# Recognition of a ThiN domain by a nanobody

The target is a thiamine-phosphate synthase ThiN domain-containing protein from Methanocorpusculum: MGAGAQSAVLRDLQKAHGKLQDVSRYIIPRDDLAIAYATADAVDKKGVAIARGSSVGFGVDEPIVKTLLTVRRFDPTIRSAACIRYEDDILATAVETLRDVEVYDPEKFPAGISTMDWGIASVCRKGVPLAIANPESSRGPGRICLLGTTPEEVANRILIISQRLTYIDI

The starting binder is a nanobody of 116 residues: EVKLVESGGGLVQPGGSLRLSCAASGSISSLVDMGWYRQTPGKQRDLVADIRKSGSTYYGDSVKGRFTISRDNTKNTVYLQMNSLKPEDTAVYYCYGIKKIHNEYWGQGTQVTVSS

Modelled complex:
Amino acid sequence: MGAGAQSAVLRDLQKAHGKLQDVSRYIIPRDDLAIAYATADAVDKKGVAIARGSSVGFGVDEPIVKTLLTVRRFDPTIRSAACIRYEDDILATAVETLRDVEVYDPEKFPAGISTMDWGIASVCRKGVPLAIANPESSRGPGRICLLGTTPEEVANRILIISQRLTYIDI
Amino acid sequence: EVKLVESGGGLVQPGGSLRLSCAASGSISSLVDMGWYRQTPGKQRDLVADIRKSGSTYYGDSVKGRFTISRDNTKNTVYLQMNSLKPEDTAVYYCYGIKKIHNEYWGQGTQVTVSS
Repeated sequence: MGAGAQSAVLRDLQKAHGKLQDVSRYIIPRDDLAIAYATADAVDKKGVAIARGSSVGFGVDEPIVKTLLTVRRFDPTIRSAACIRYEDDILATAVETLRDVEVYDPEKFPAGISTMDWGIASVCRKGVPLAIANPESSRGPGRICLLGTTPEEVANRILIISQRLTYIDI
Repeated sequence: EVKLVESGGGLVQPGGSLRLSCAASGSISSLVDMGWYRQTPGKQRDLVADIRKSGSTYYGDSVKGRFTISRDNTKNTVYLQMNSLKPEDTAVYYCYGIKKIHNEYWGQGTQVTVSS
């Protein structure tokens, strides 16, 4: 994988991450959004960049990287992911906005391996949706993970969901 | 509306301990997150720890293993137990709570100073 391809990934990722700086902590918990962006040929974490806070880089071992790598086994054109909070109103808004949202229960699946999440894989066998969501469980916090070909696409969808939720809650 | 009031700050020697409390004026059972940020002069606020209403916790890297957050919904209070304190932990500590997209609450802050 070439330095030029990695540089482009980092630039696009940083730009998209910047779009989300002012999103409510209700949508993006802990004021610390992570967006992942894979190179076109990524097969492991070395090919996936993450932007989080002021940090950006490849090779980081985080749950969102495992999610993206799992999705890419089914559709390698998916190159970006970002997760937002799982709450009933956020999920309902995401479903209304995207339509193609799949929910799974992590407690119904065995623990995965470093490059495969069995719950994510189970969802993707029917086709990769625009978002995959799970409630909180013993495996971790609930989340709604948006999927796309670019981080800009993912960021724009998060902004739309946030805007719709703001108007509904007024 | 929820009002948050911090207490328990003060001056402590390196290696010492403090317990911060954040008391809410109303029920915290509906708050999806509560937690603590800290701020040193001239720097942005750093996330110290937070706890979800489910009890799930998160800690910033610089405090993992030394600080413990807990939440008592019956007392409407969140606690931060700070052990093995270091001079770099000196900051104003702010309690926060999140209810919904328009409902973000912050306390006034409590000073923690770690100095010999």

The target site combines helical residues, including Arg25, Tyr26, Asp89 and Leu165, with loop residues, including Arg30, Asp31, Asp32, Arg85 and Asp169. The nanobody meets it with its three binding loops (CDR1 to CDR3) and part of its framework. Numbering is sequential along each chain and follows no antibody scheme.

All structures and outcomes here are computed, and none is confirmed by experiment. Each candidate is built on and compared with the baseline, the best design so far.

## D50T, R52L and Y58K

In CDR2, binder Asp50 forms a salt bridge with target Arg30, and binder Tyr58 rests against the same arginine. Binder Arg52 lies near the like charges of target Arg30 and Arg85. The triple mutant is classified, by prediction, as strongly affinity-reducing. No reliable binding pose emerges. Losing the salt bridge may contribute, but the edits cannot be separated.

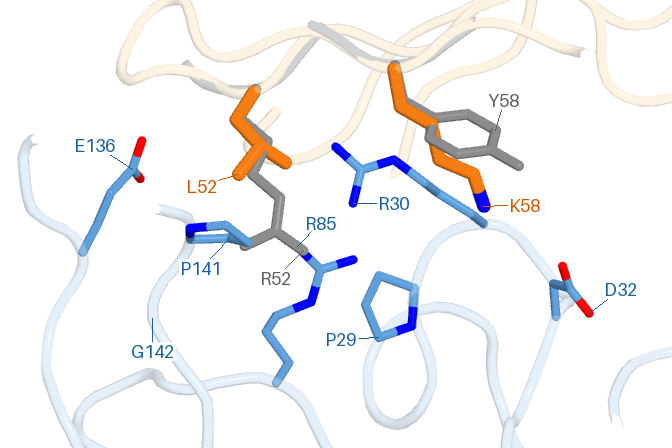
R52L and Y58K are laid onto the earlier pose near target Arg30 and Arg85, with old side chains gray, new ones orange and target residues blue. Only one of the repeated predictions is pictured each time, with dashes for its possible hydrogen bonds; the text follows the consensus of the predictions, so the two can differ.

## S56D and I101F

Binder Ser56, in CDR2, grazes target Arg30, while Ile101, in CDR3, nestles among target Ser24, Tyr26, Ile27, Leu165, Thr166 and Asp169. The predicted effect of the pair on binding is a large reduction. The complex is too uncertain to show contacts, although a phenyl ring may be too bulky for the isoleucine's place.

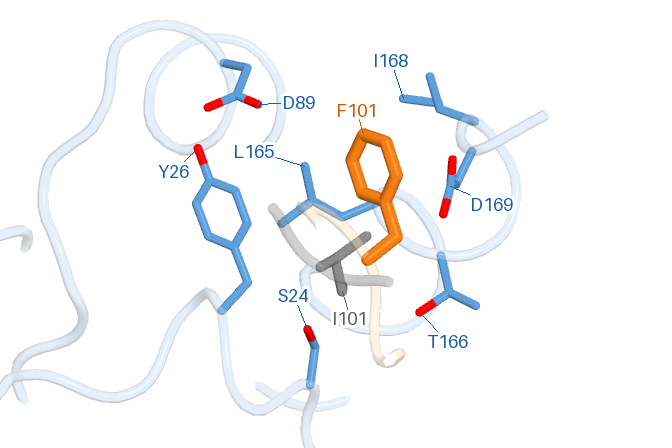
I101F is shown with target Tyr26, Leu165, Thr166 and Asp169.

## K100Y

Binder Lys100, in CDR3, forms a salt bridge with target Asp89. Judged against the baseline, K100Y confers greatly diminished predicted binding. The nanobody cannot be placed with confidence. Tyrosine gives up the charge pair and adds a ring that the loop may struggle to accommodate.

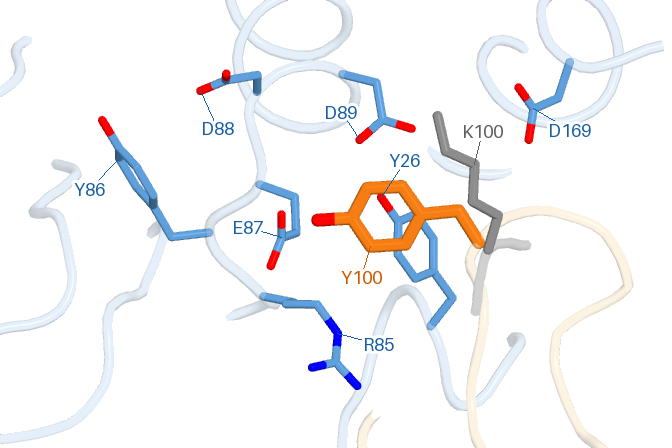
K100Y is laid onto the earlier pose near target Tyr26, Glu87 and Asp89.

## V32R

Binder Val32, in CDR1, sits against target Tyr26, Arg85 and Glu87. If we introduce V32R, we see much looser modelled binding. There is no dependable pose, but a long, positive side chain beside target Arg85 plausibly brings both crowding and repulsion.

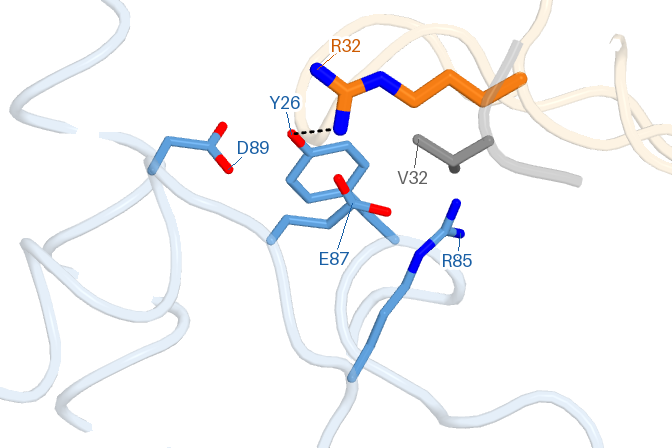
V32R is shown with target Tyr26, Arg85 and Glu87.

## R52G, I101N and E104Y

Binder Arg52 faces target Arg30 and Arg85. In CDR3, Ile101 touches the patch around target Tyr26 and Leu165, and binder Glu104 pairs with target Arg25. The mutant's computed classification is strongly affinity-reducing. Its placement is unresolved. Giving up a nonpolar contact and a salt bridge together could outweigh any relief from removing the arginine.

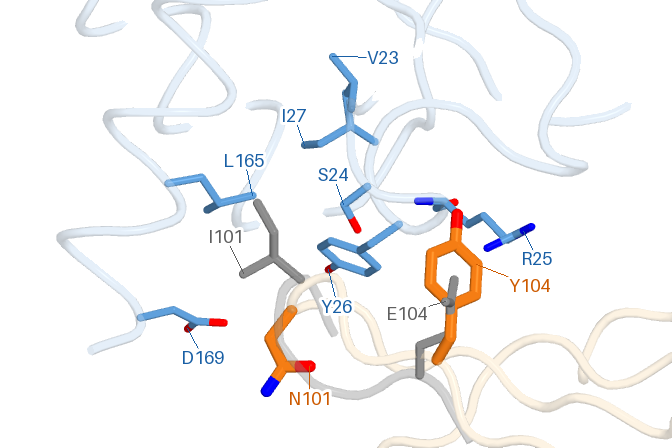
I101N and E104Y are laid onto the earlier pose near target Arg25, Tyr26 and Leu165.

## I101Y

Binder Ile101, which contacts target Tyr26, Leu165 and their neighbours, now changes alone. The effect on predicted binding is a large reduction. No trustworthy contacts can be read, but the loss belongs to this position. The likely explanation is that the patch suits a compact aliphatic group better than a large aromatic one.

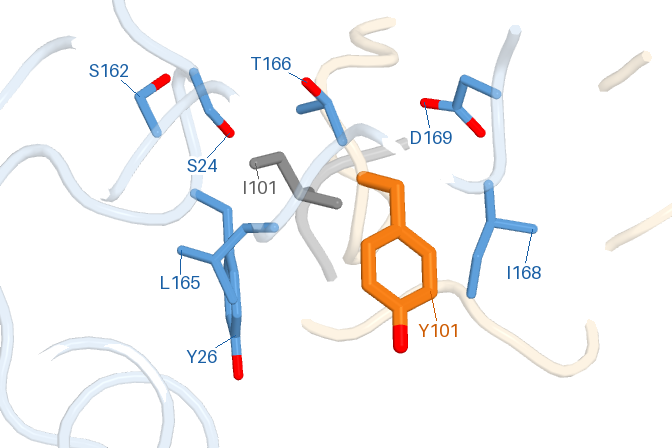
I101Y is shown with target Tyr26, Leu165 and Asp169.

## D50Q, Y58W and H102T

Binder Asp50 and Tyr58 both engage target Arg30. In CDR3, His102 hydrogen-bonds to the backbone of target Thr166 and touches target Asp169 and Ile170. Against the baseline, these edits are expected to confer much weaker binding. They yield no convincing pose. Separate parts of the interface are altered at once, and either could be responsible.

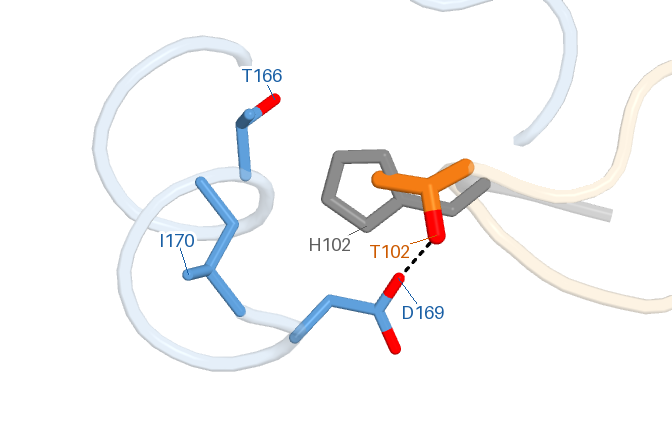
H102T is shown with target Thr166, Asp169 and Ile170.

## D50S

This edit isolates binder Asp50, the salt-bridge partner of target Arg30. If we introduce serine, the prediction is looser binding. Ser50 scarcely reaches the arginine, and the nanobody shifts. Framework Tyr37 and Gln44 gain hydrogen bonds to target Asp32 and His17, respectively, while binder Val32 leaves target Tyr26 and Arg85, and binder Leu47 leaves target Arg30. The aspartate appears to help set the nanobody's position.

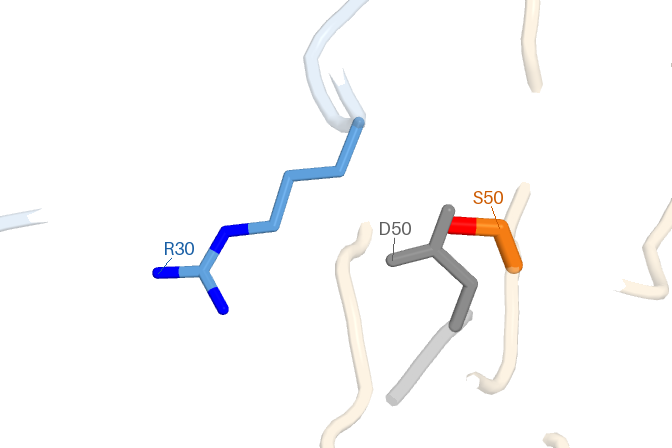
D50S is shown with target Arg30.

## K100V

Valine replaces binder Lys100, which pairs with target Asp89. This mutant is predicted to be strongly affinity-reducing. The model settles on no clear arrangement. Like tyrosine, valine removes the charge, and its branching near the backbone may also constrain CDR3. Neither candidate distinguishes charge from shape.

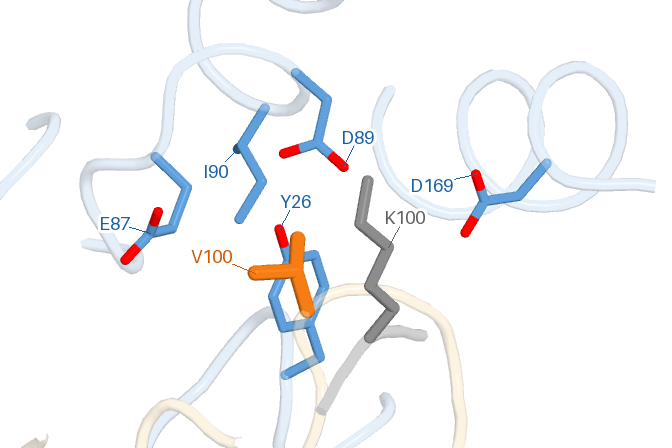
K100V is laid onto the earlier pose near target Tyr26 and Asp89.

## V32L, R52E and I98P

Binder Val32 touches target Tyr26, Arg85 and Glu87, and binder Arg52 lies near target Arg30 and Arg85. Ile98, in CDR3, leans on target Arg25 and Tyr26. The computed effect on binding is a large reduction, so the starting design remains the baseline. The pose is uncertain. Proline could distort CDR3 or leucine could crowd its neighbours, and the combination says little about any one edit.

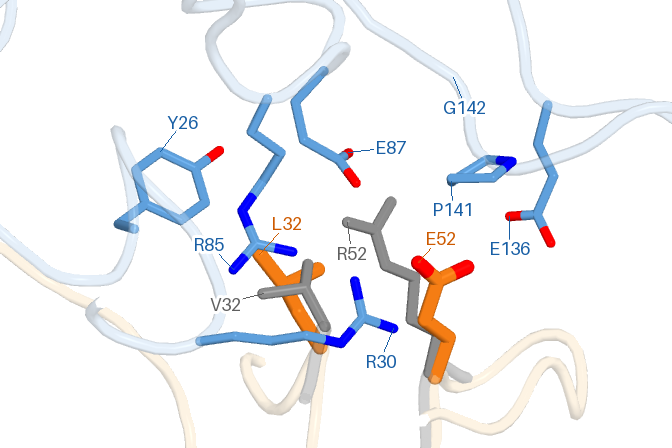
R52E and V32L are laid onto the earlier pose near target Tyr26, Arg30 and Arg85.

## R52E, K100G and N103G

Binder Arg52 sits close to target Arg30 and Arg85, binder Lys100 pairs with target Asp89, and Asn103, in CDR3, has no steady contact. Judged against the baseline, the edits confer improved predicted binding, and all three are carried forward.

Binder Glu52 forms salt bridges with target Arg30, Arg85 and Arg143. Binder Gly100 only brushes target Tyr26, and Gly103 still has no partner. Contacts of binder Ile101 with target Ser24 and binder Trp106 with target Arg25 disappear. Turning repulsion into attraction is the most visible explanation, though the glycines may also relax CDR3 in a way tyrosine and valine cannot. In this setting, the lysine's salt bridge is dispensable.

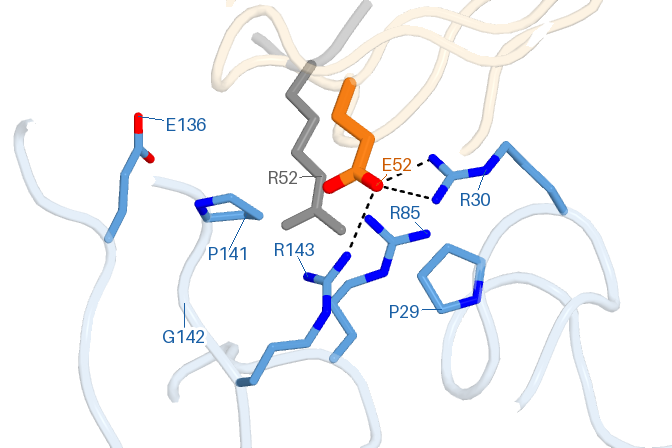
R52E is shown with target Arg30, Arg85 and Arg143.

## D50N, S54A and I101V

In CDR2, Asp50 pairs with target Arg30, and binder Ser54 touches target Glu136. Binder Ile101 contacts target Tyr26, Ile27, Leu165, Thr166 and Asp169. If we introduce these edits, we see roughly steady predicted binding, and the baseline is kept.

Binder Asn50 hardly meets target Arg30, and binder Ala54 has no lasting contact, but Val101 retains target Tyr26, Leu165 and Thr166. The pose shifts with the same framework gains as in D50S, and binder Val32 again loses contacts. The gains may offset the losses here.

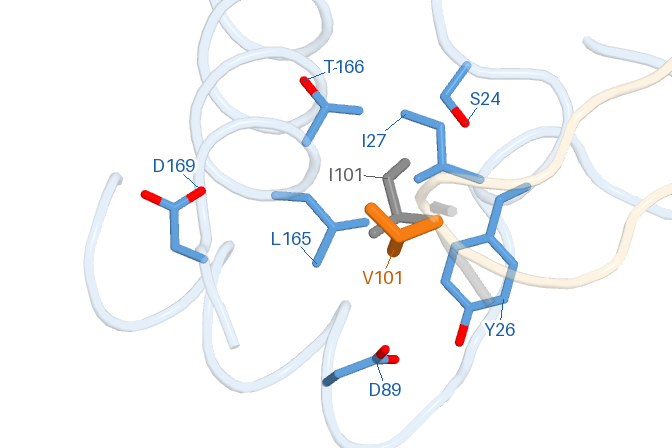
I101V is shown with target Tyr26, Ile27, Leu165 and Thr166.

## S30R and D33E

In CDR1, Ser30 has no steady contact and Asp33 forms a salt bridge with target Arg85. The modelled effect of the pair on binding is an improvement, and this candidate becomes the baseline.

The binder's new Arg30 lies against target Tyr26 and forms salt bridges with target Asp88 and Asp89. Binder Glu33 switches to target Arg25. Binder Tyr58 gains contact with target Asp31, while binder Tyr37 loses target Arg25 and binder Glu52 loses its bridge to target Arg30. Both longer side chains reach opposite charges, which probably helps, though their shares are unknown.

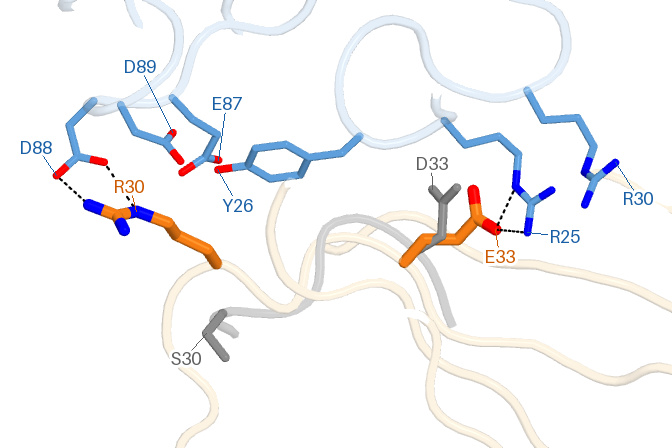
S30R and D33E are shown with target Arg25, Tyr26, Asp88 and Asp89, with the old binder laid onto the new pose.

## R30K

Binder Arg30 touches target Tyr26 and pairs with target Asp88 and Asp89. The lysine mutant is classified as about affinity-neutral in the prediction, and arginine is retained. Lys30 makes no persistent contact, which suggests that the arginine's salt bridges contribute little. Exposed charge pairs often repay little more than the cost of shedding water.

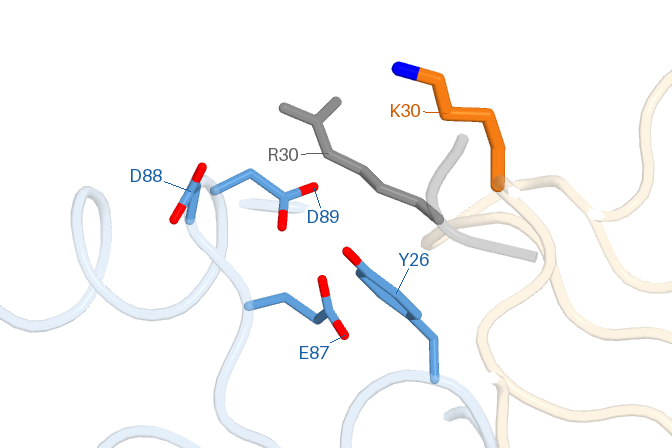
R30K is shown with target Tyr26, Asp88 and Asp89.

## E52D and E104F

Binder Glu52 now pairs with target Arg85, while binder Glu104 only skims target Arg25. Relative to the baseline, the edits confer sharply diminished computed binding. No secure pose results. Aspartate may be too short for the bridge, or phenylalanine may be a poor substitute for an acid near target Arg25.

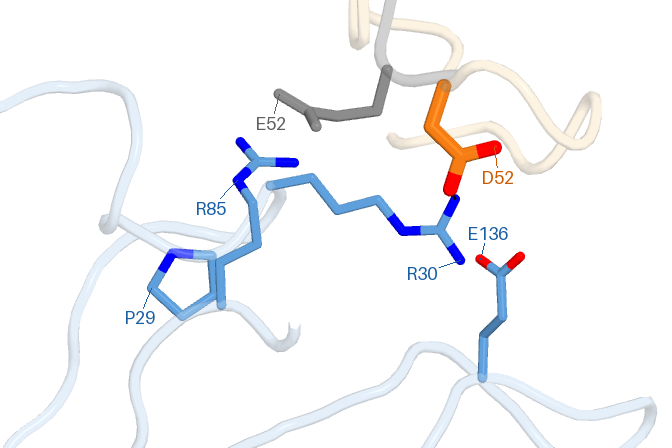
E52D is shown with target Arg30, Arg85 and Glu136.

## V32D

Binder Val32 still rests against target Tyr26, Arg85 and Glu87. If we introduce V32D, we see tighter predicted binding, and the edit joins the baseline.

Binder Asp32 itself has no steady partner, and the nanobody moves. Binder Glu33 adds a salt bridge with target Arg85, and binder Tyr37 regains its hydrogen bond and packing with target Arg25. Binder Arg30 loses contacts with target Tyr26, Asp88 and Asp89. The benefit seems indirect: an acid here may favor a better seating against the target's arginines, consistent with the opposite result for V32R.

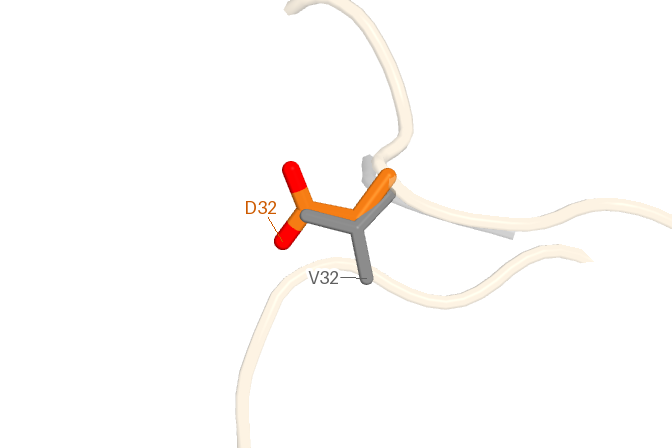
V32D is shown with the old binder laid onto the new pose and no target residue close enough to draw.

## Y58A and Y96P

Binder Tyr58 lies against target Arg30 and Asp31, and Tyr96, in CDR3, touches and hydrogen-bonds to target Arg25. The double mutant's predicted classification is strongly affinity-reducing, and the baseline stands. Its contacts cannot be assigned reliably. Losing both rings probably strips packing from the target arginines, and proline may also disturb the base of CDR3.

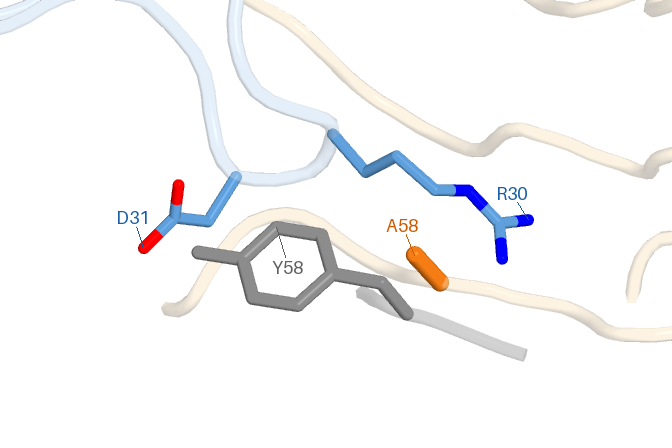
Y58A is shown with target Arg30 and Asp31.

## The resulting design

The best design carries S30R, V32D, D33E, R52E, K100G and N103G: EVKLVESGGGLVQPGGSLRLSCAASGSISRLDEMGWYRQTPGKQRDLVADIEKSGSTYYGDSVKGRFTISRDNTKNTVYLQMNSLKPEDTAVYYCYGIKGIHGEYWGQGTQVTVSS

Its predicted binding is far better than that of the starting design, and its interface is modelled with confidence.

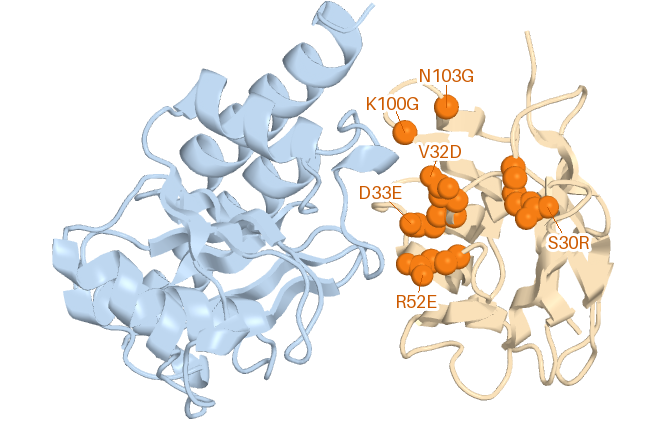
The final complex is shown with the target pale blue, the binder pale orange and side chains that differ from the start as orange spheres.

## What this target wants from a binder

The predictions favor an acidic surface facing the target's arginines. In the final complex, binder Glu33 pairs with target Arg25 and Arg85, binder Asp50 with target Arg25 and Arg30, and binder Glu52 with target Arg30. Aspartate is also favored at binder position 32, even without direct contact.

Packing surrounds these charges. Binder Tyr37, Tyr96, Ile98, Glu104 and Trp106 gather around target Arg25, and binder Tyr58 covers target Arg30 and Asp31. Binder position 101 suits a compact aliphatic residue against target Tyr26 and Leu165: isoleucine, or valine in the one combination tried. Hydrogen bonds from binder Gln44, Asp46 and His102 to target Gln21, Ser54 and Asp169, respectively, extend the interface. Binder position 30 accepts arginine or lysine about equally where tested.

On the binder, the predictions disfavor arginine at 32, serine at 50, tyrosine or valine at 100, and tyrosine at 101. Prolines at 96 and 98, aromatic residues at 104 and replacements of Tyr58 also warrant caution, although each appears only alongside other edits.